Researcher: What is the target, and what are we starting from? The binder is a nanobody, a single antibody domain of 118 residues. Both chains are numbered sequentially, not by an antibody scheme.
Target sequence: MLLARDLEPLEIYLSAVFPDLTQNEFDALASFCFNVGLRAFETSTMFRMLKAGDKTGAANEFGRWIHGGGKELPGLVRRRADERDLFLGR
Starting nanobody: QVQLQESGGGLVQAGGSLRLSCAGSGRSISTLAMAWFRQAPGKEREFVSSISGSNGNTVYRDSVKGRFTIARDNAANAVYLQMNSLKPEDTAVYYCAAQDRRDFKLYWGQGTQVTVSS

The two are predicted to dock like this:
């Protein structure tokens, strides 16, 4: 029910790369990776912050991923806010 | 409990092909998410490819897209990694992993060595 789309291929990836995520952090990152794609995630500042253990810094990066076709998209603004809130357990 | 055993590794020249197999035992792997990872000496383990247990959707690392194919064979209780156009940078120990979605627990194989010579 929480997964409207199949996230399994990304979930096994996240579990292997970041074994210490809480369930909320995991779910937020799976939603994010599905939307932006694995290459974009792995080259992101968010990824580097997560690898360094800076979860607060990583959470602040969600709000930067709001553009499509060079424009800010209201749907992405809302989605990133929801993902950030989920990540933080709010 | 599931146990995973990789096979099919070996020494191959650049441009060559190998097919890795990951055989499951102890339980069926047909509904598990399956993935391949690799680790070269002195480097972190890196994701290569994964396949969904529910619908067969796949994800690939960009550097292997178009060269590697992950496939599931439920009759053999196995997954495969077909590796074409191999490059020296593909040299690594390749590990198979499985994850049961219900508890997100990871199961790892022992690894199989792939060496690509120039």

Modeller: The target is a lysozyme from Propionivibrio, possibly one domain of a longer protein. Lysozymes cut the peptidoglycan of bacterial cell walls. Structures and binding outcomes here are all computed, not measured, and only experiments can confirm them.

Researcher: What does the site look like?

Modeller: It is a helical surface with two characters. One part is acidic: target Asp6, Glu8 and Glu11. Beside it lies a greasy strip that includes target Pro9, Leu10, Ile12, Ala16 and Leu38. In the starting model, binder Ala33, Ala35, Val59 and Leu106 cover the greasy strip, while Ser52, Gly53, Ser54 and Arg101 face the acids. At the edge, binder Glu44 pairs with target Lys51, and binder Arg61 with target Glu42.

Researcher: The first step is S54G, in CDR2. Ser54 hydrogen-bonds to target Glu8 through both its backbone and its side chain. What happens when the side chain goes?

Modeller: Predicted binding is unchanged, so the parent sequence stays as it is. Gly54 only grazes Glu8, and neighbouring Ser52 loses its hydrogen bond to Glu8 too. Binder Asn57 picks up one to target Asp6. The serine's hydrogen bonds appear to be dispensable here.

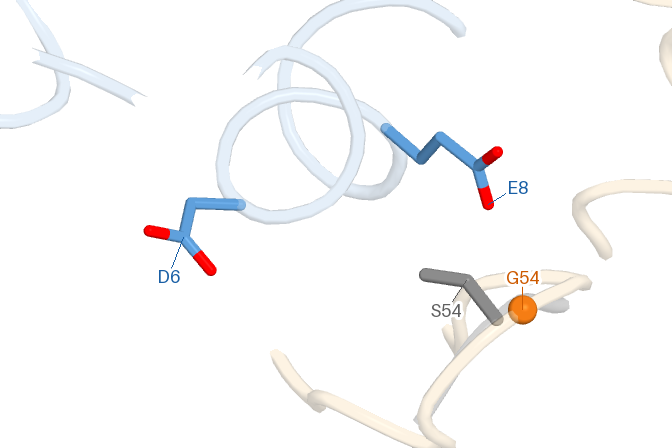
Close-up of the S54G edit, with the old side chain in gray, the new one in orange, and target Asp6 and Glu8 in blue. Dashes in these pictures mark polar contacts in a single prediction; the discussion ignores those that don't recur across predictions.

Researcher: Now a pair, V59R and R101L. Val59 in CDR2 sits against target Pro9 and Leu10; Arg101 in CDR3 packs on Glu8 and forms a salt bridge with Glu11. Does the exchange work?

Modeller: The pair is a far poorer predicted binder, and the parent sequence is kept. The model no longer settles on a reliable placement, so there are no new contacts to interpret. A likely factor is charge: the pair puts a cation on a greasy patch and takes one away from the acids. The two effects can't be separated.

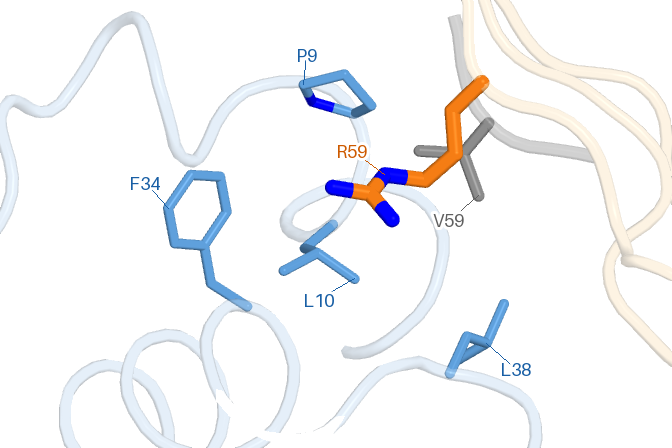
Close-up of the V59R edit, showing target Pro9, Leu10, Phe34 and Leu38.

Researcher: The following step is S50Y. Ser50, in CDR2, packs on target Pro9 and its side chain hydrogen-bonds to that residue's backbone. Can a large aromatic ring take its place?

Modeller: The modelled interface deteriorates badly, so Ser50 stays. With tyrosine, the binder's position on the target becomes uncertain. Tyrosine is much bulkier than serine, and this spot probably lacks room for it.

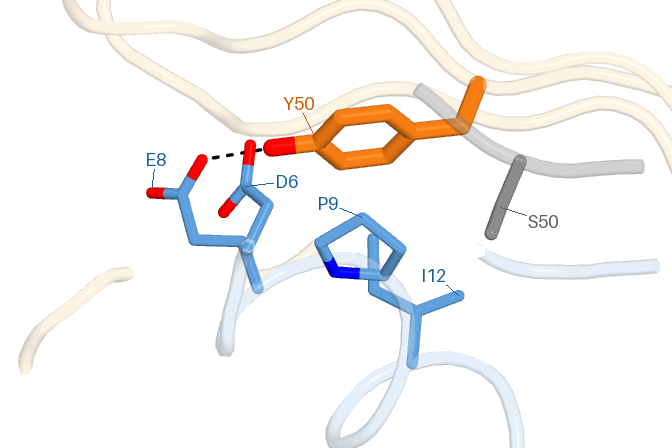
Close-up of the S50Y edit, showing target Asp6, Glu8, Pro9 and Ile12.

Researcher: What about A33L? Ala33 is a small CDR1 residue lying against target Glu8 and Ile12, and leucine offers more greasy surface.

Modeller: The edit is predicted to bind much more weakly, and the parent sequence keeps Ala33. Again the model gives no dependable arrangement of the two chains. The extra bulk may be what this close contact can't absorb.

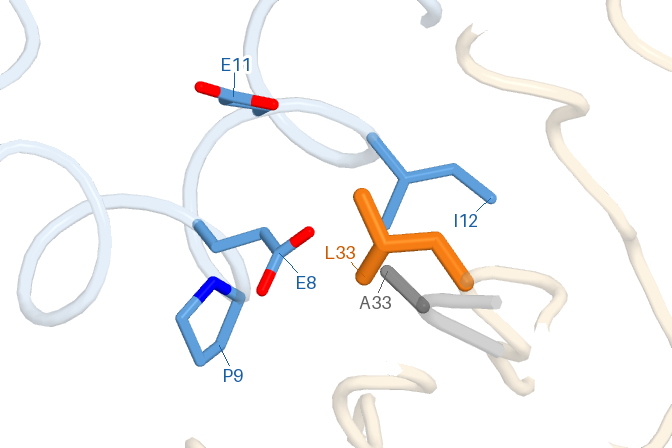
Close-up of the A33L edit, showing target Glu8, Pro9, Glu11 and Ile12.

Researcher: The next pair is S50D with A98L. Aspartate is closer to serine in size than tyrosine is, and Ala98, in CDR3, makes only slight contact with target Ile12.

Modeller: There is a large predicted loss, and neither edit is carried forward. The pose is too uncertain to read contacts from. Aspartate brings a negative charge near target Glu8, which may be unfavourable, but A98L could be just as responsible.

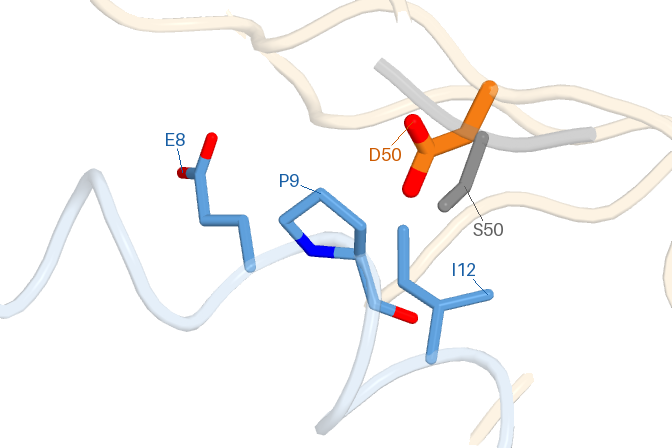
Close-up of the S50D edit, showing target Glu8, Pro9 and Ile12.

Researcher: This step brings back S54G and adds N57A. In the parent sequence, Asn57 in CDR2 only brushes target Asp6 and Pro9. What does the pair do?

Modeller: Predicted binding is stronger, and both edits enter the parent sequence. Gly54 and Ala57 themselves touch the target only lightly. The gains lie next door: binder Ser52 now hydrogen-bonds to the backbone of target Arg5, and binder Arg101 adds a salt bridge with Glu8. Less bulk in CDR2 may let these neighbours settle better. S54G alone made no difference, but N57A hasn't been tried alone, so the credit belongs to the pair.

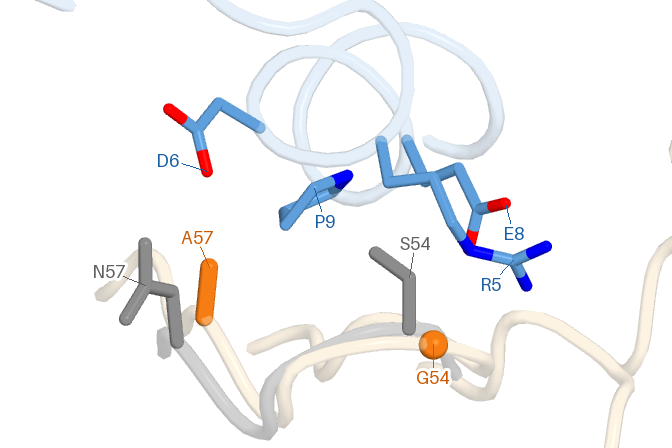
Close-up of the S54G and N57A edits, showing target Arg5, Asp6, Glu8 and Pro9.

Researcher: From that new parent sequence, the edit is G53S. Gly53 hydrogen-bonds to target Glu8 through its backbone. Does a side chain help there?

Modeller: It is a better predicted binder, and G53S joins the parent sequence. Ser53 keeps the backbone hydrogen bond and adds one from its side chain to Glu8. There is a price: Ser52 loses its hydrogen bonds to Arg5 and Glu8, and Arg101 loses its salt bridge with Glu8, though it keeps the one with Glu11. A small polar group facing an acid seems to suit this position well enough to outweigh that.

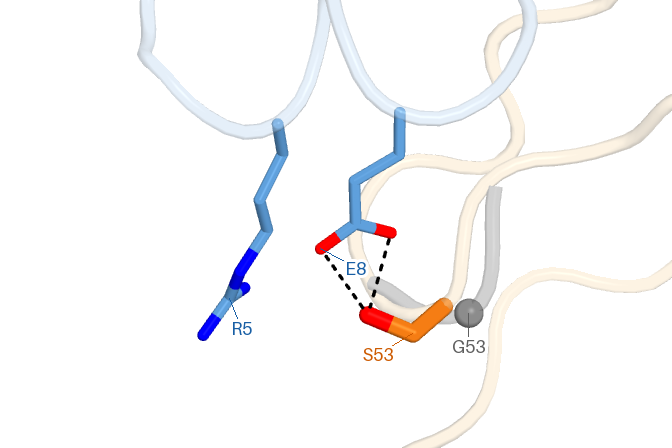
Close-up of the G53S edit, showing target Arg5 and Glu8.

Researcher: Next is V59I. In the current model Val59 packs on target Pro9, Leu10 and Leu38. Does one more carbon matter?

Modeller: The predictions put the two level, so valine remains. Ile59 packs on the same three target residues. The side chains are both greasy and close in size, which fits the lack of change.

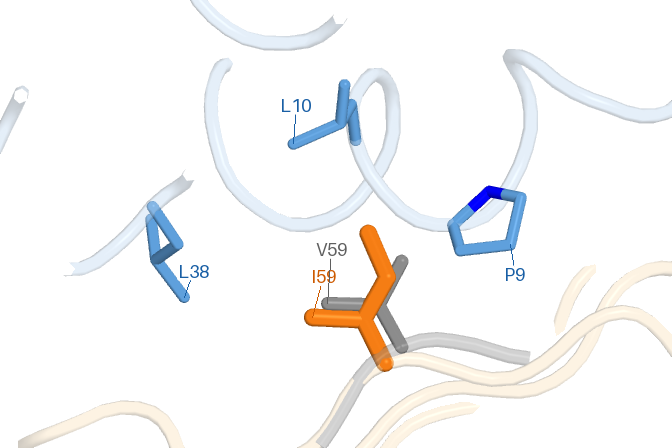
Close-up of the V59I edit, showing target Pro9, Leu10 and Leu38.

Researcher: R101G strips the side chain from Arg101, which now packs on target Ala4 and Glu8 and holds a salt bridge with Glu11. How much does it contribute?

Modeller: There is a predicted loss, so the arginine stays. Gly101 has no lasting contact with the target. Binder Phe104 gains packing on target Gln23, but that doesn't make up the difference. The simplest reading is that a positive charge is useful opposite these acids.

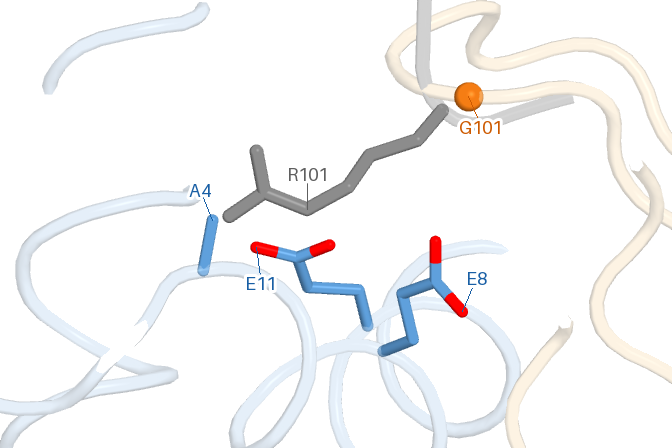
Close-up of the R101G edit, showing target Ala4, Glu8 and Glu11.

Researcher: The next pair is S50I and G54N: a greasy side chain at 50, and a polar one where Gly54 lightly touches target Arg5 and Glu8.

Modeller: Predicted binding is weaker, and the parent sequence is unchanged. Ile50 packs on target Pro9 and Ile12 but loses the hydrogen bond to Pro9's backbone. Asn54 finds no stable partner. Nearby, Ser52 stops packing on Pro9, Asn55 loses a hydrogen bond to Asp6, and Val59 leaves Leu10. Ile50's added greasy contact apparently doesn't repay what the pair disturbs.

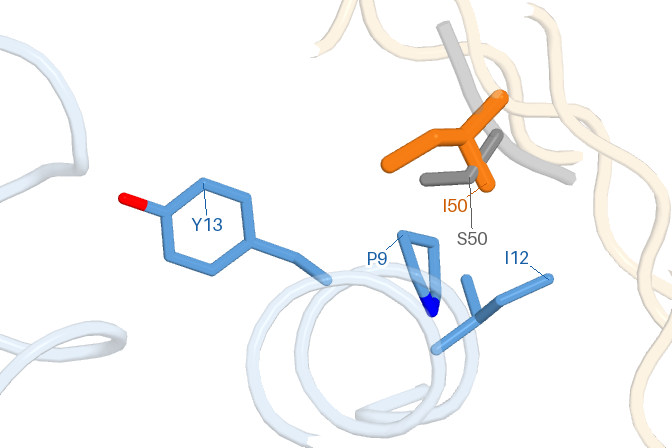
Close-up of the S50I edit, showing target Pro9, Ile12 and Tyr13.

Researcher: G54D and Q99L come together next. Gln99, in CDR3, packs on target Ile12 and hydrogen-bonds to its backbone and to Ser15. Is leucine's greasy contact enough?

Modeller: The pair is predicted to bind far more weakly, and it is dropped. Leu99 still packs on Ile12, but both hydrogen bonds are gone. Asp54 makes no steady contact. Losing the polar half of glutamine's role is a plausible cause, though G54D may share the blame.

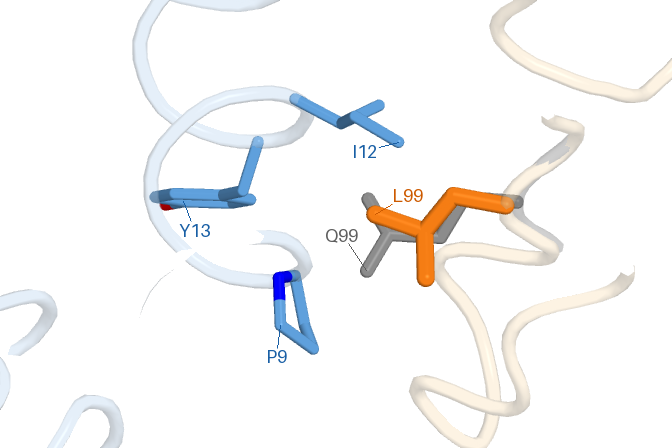
Close-up of the Q99L edit, with the old binder laid onto the new pose and target Pro9, Ile12 and Tyr13 shown.

Researcher: Now A35L with L106P. Ala35, in CDR1, packs on target Ile12; Leu106, in CDR3, packs on Ile12, Ser15 and Ala16.

Modeller: The modelled interface deteriorates severely, and both original residues remain. No trustworthy pose comes out, so the contacts can't say which edit does the damage. One adds bulk beside Ile12, and the other replaces a flexible side chain with a rigid ring; either could be harmful.

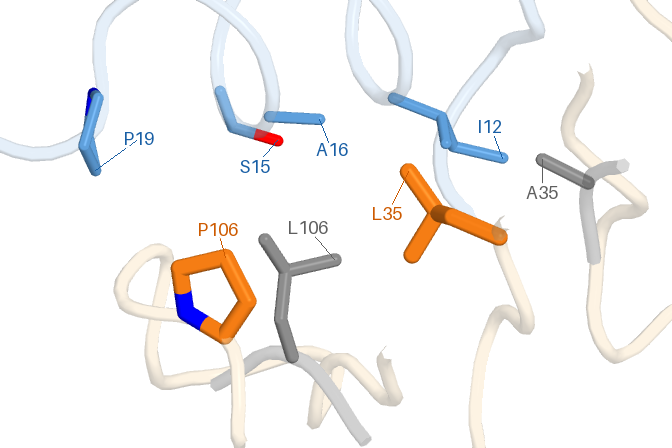
Close-up of the L106P and A35L edits, showing target Ile12, Ser15, Ala16 and Pro19.

Researcher: The next step pairs I51T with F104L. Ile51, in CDR2, barely meets target Pro9, while Phe104, in CDR3, packs on Glu11 and Phe26.

Modeller: The result is a tie, so the parent sequence stands. Thr51 touches Pro9 as lightly as before. Leu104 keeps its packing on Phe26 but gives up Glu11. A greasy side chain of moderate size seems adequate against Phe26, at least alongside I51T.

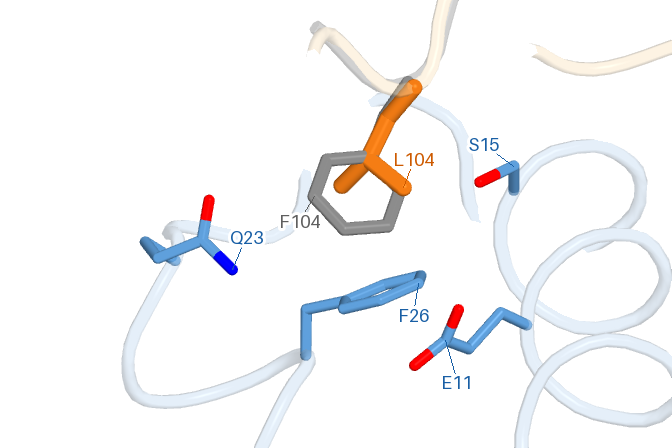
Close-up of the F104L edit, showing target Glu11, Ser15, Gln23 and Phe26.

Researcher: What of S52E and T58L, both in CDR2? Ser52 now packs on target Pro9, and Thr58 only skims it.

Modeller: Together they make a poorer predicted binder, and neither is kept. Glu52 reaches both Arg5 and Pro9, but its negative charge sits close to target Asp6 and Glu8. That repulsion is a reasonable explanation. Leu58 touches Pro9 no more than threonine did. Ala57 gains packing on Pro9, while Asn55 loses its hydrogen bond to Asp6.

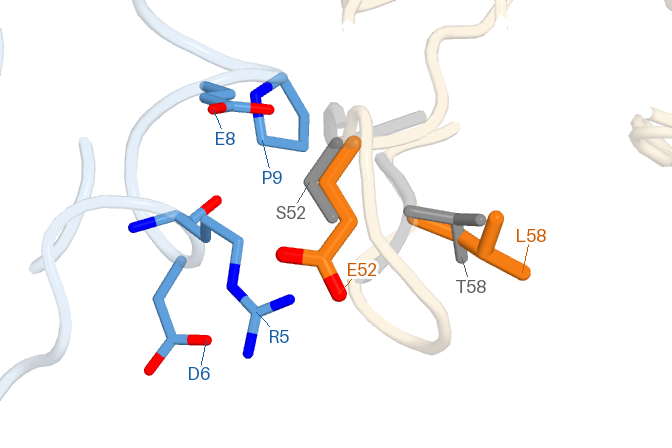
Close-up of the S52E and T58L edits, showing target Arg5, Asp6, Glu8 and Pro9.

Researcher: R101N and F104N put asparagine at two CDR3 positions. Can a neutral polar side chain serve at both?

Modeller: The pair is predicted to bind more weakly, so Arg101 and Phe104 stay. Asn101 makes a hydrogen bond to target Glu8, but the salt bridge with Glu11 is lost. Asn104 still packs on Phe26, no longer on Glu11. Giving up the positive charge probably costs something, as it seemed to with R101G, but F104N's share is unknown.

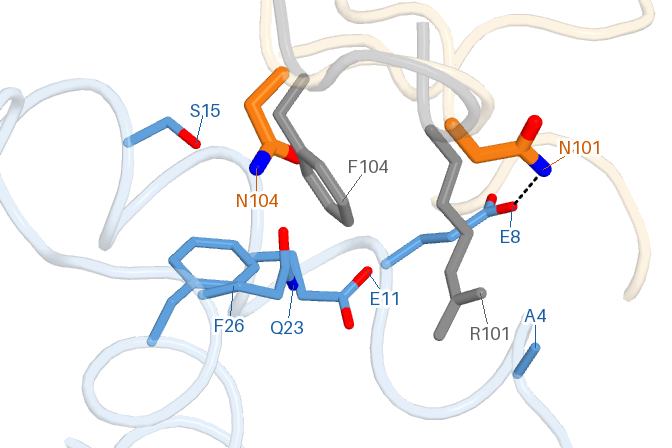
Close-up of the R101N and F104N edits, showing target Ala4, Glu8, Glu11, Ser15, Gln23 and Phe26.

Researcher: S53H revisits the serine gained earlier. Histidine is larger and can still hydrogen-bond. Does it do more with target Glu8?

Modeller: It brings a predicted loss, and Ser53 is retained. Yet His53 keeps both hydrogen bonds to Glu8 and adds packing on it. The contacts don't explain the drop.

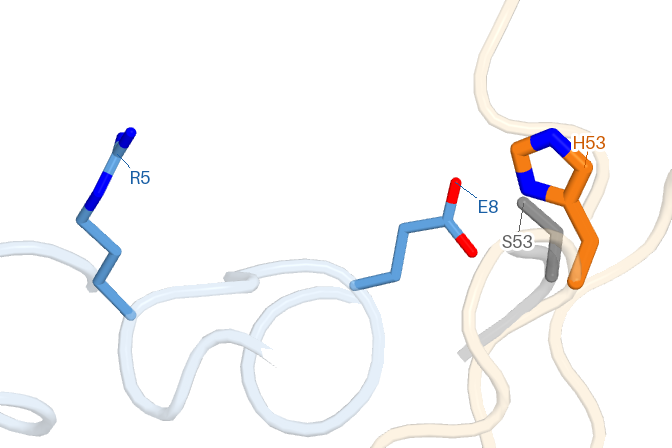
Close-up of the S53H edit, showing target Arg5 and Glu8.

Researcher: The next pair is T58M and A97L. Ala97, in CDR3, barely reaches target Ile12, and Thr58 still only skims Pro9.

Modeller: The modelled interface improves, and both edits join the parent sequence. Leu97 now packs on Ile12, a natural match of greasy surfaces. Met58 touches Pro9 as slightly as threonine did. Elsewhere, Phe37 gains packing on Val17, and Arg101 regains its salt bridge with Glu8. In exchange, Gln99 loses its hydrogen bond to Ile12's backbone, Arg101 leaves Ala4, and Leu106 leaves Ile12. Leu97 shows the clearer new contact, but the gain belongs to the pair.

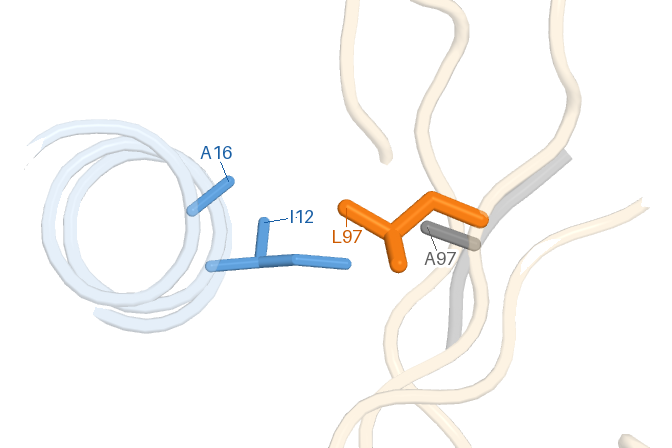
Close-up of the A97L edit, showing target Ile12 and Ala16.

Researcher: F104M and L106V change two greasy CDR3 residues to other greasy ones. Phe104 packs on target Glu11 and Phe26, and Leu106 on Ser15 and Ala16. Are the swaps mild?

Modeller: No, predicted binding is much weaker, and the parent sequence is untouched. Met104 keeps Phe26 but loses Glu11; Val106 keeps Ser15 but loses Ala16. Further away, Ala33 leaves Ile12, Val59 leaves Leu10, and Asp62 loses a salt bridge with Arg39, while Phe37 gains Tyr13. Valine's shorter side chain may fill the surface less well, but the pair can't be divided.

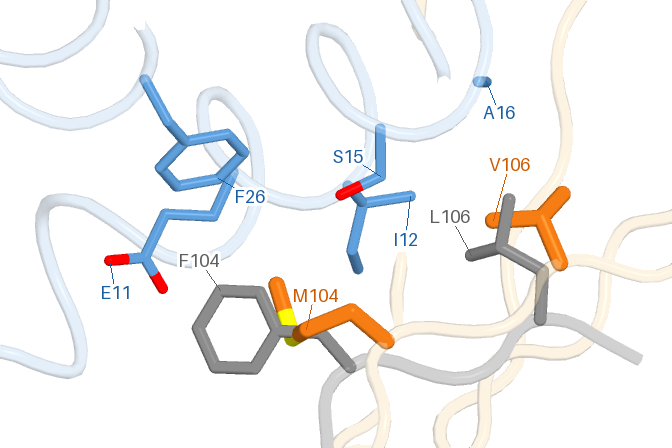
Close-up of the F104M and L106V edits, showing target Glu11, Ile12, Ser15, Ala16 and Phe26.

Researcher: Which design is the overall best?

Modeller: It is the one with G53S, S54G, N57A, T58M and A97L. It is a far better predicted binder than the starting nanobody, and its modelled interface is confident.
Final nanobody: QVQLQESGGGLVQAGGSLRLSCAGSGRSISTLAMAWFRQAPGKEREFVSSISSGNGAMVYRDSVKGRFTIARDNAANAVYLQMNSLKPEDTAVYYCLAQDRRDFKLYWGQGTQVTVSS

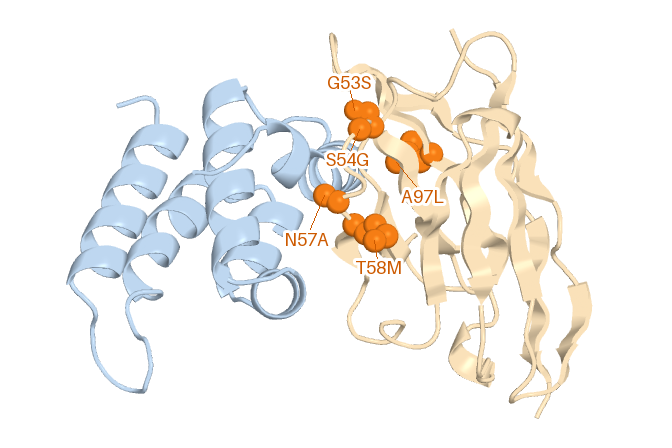
The whole final complex, with the target in pale blue, the binder in pale orange, and the side chains that differ from the start as orange spheres.

Researcher: So what does this target want from a binder?

Modeller: The predictions favor matching its two characters. Opposite target Glu8 and Glu11, they favor a positive charge at binder 101: arginine outranks glycine there, and asparagine also does worse in a pair. Position 53 favors serine over both glycine and histidine. At 54, glycine serves well. Acidic residues at 50, 52 and 54 appear only in losing pairs, so added negative charge near Asp6 and Glu8 is best avoided, though that isn't isolated.

Against the greasy strip, position 59 wants a branched greasy side chain, valine or isoleucine alike. Leucine at 97 is promising against Ile12, though it is tested only with T58M. Leucine at 106 is worth keeping, since both replacements fall in pairs that do far worse. Position 104 favors a greasy side chain, but there the evidence is mixed: leucine holds level in one pair, while methionine is in a losing one.

Where the chains meet closely, small is safer. Ala33 and Ser50 both lose out to larger residues, and Ala35 is best left alone, although its only test is paired. Gln99 deserves to keep its mix of packing and hydrogen bonding, because leucine there is part of a large predicted loss.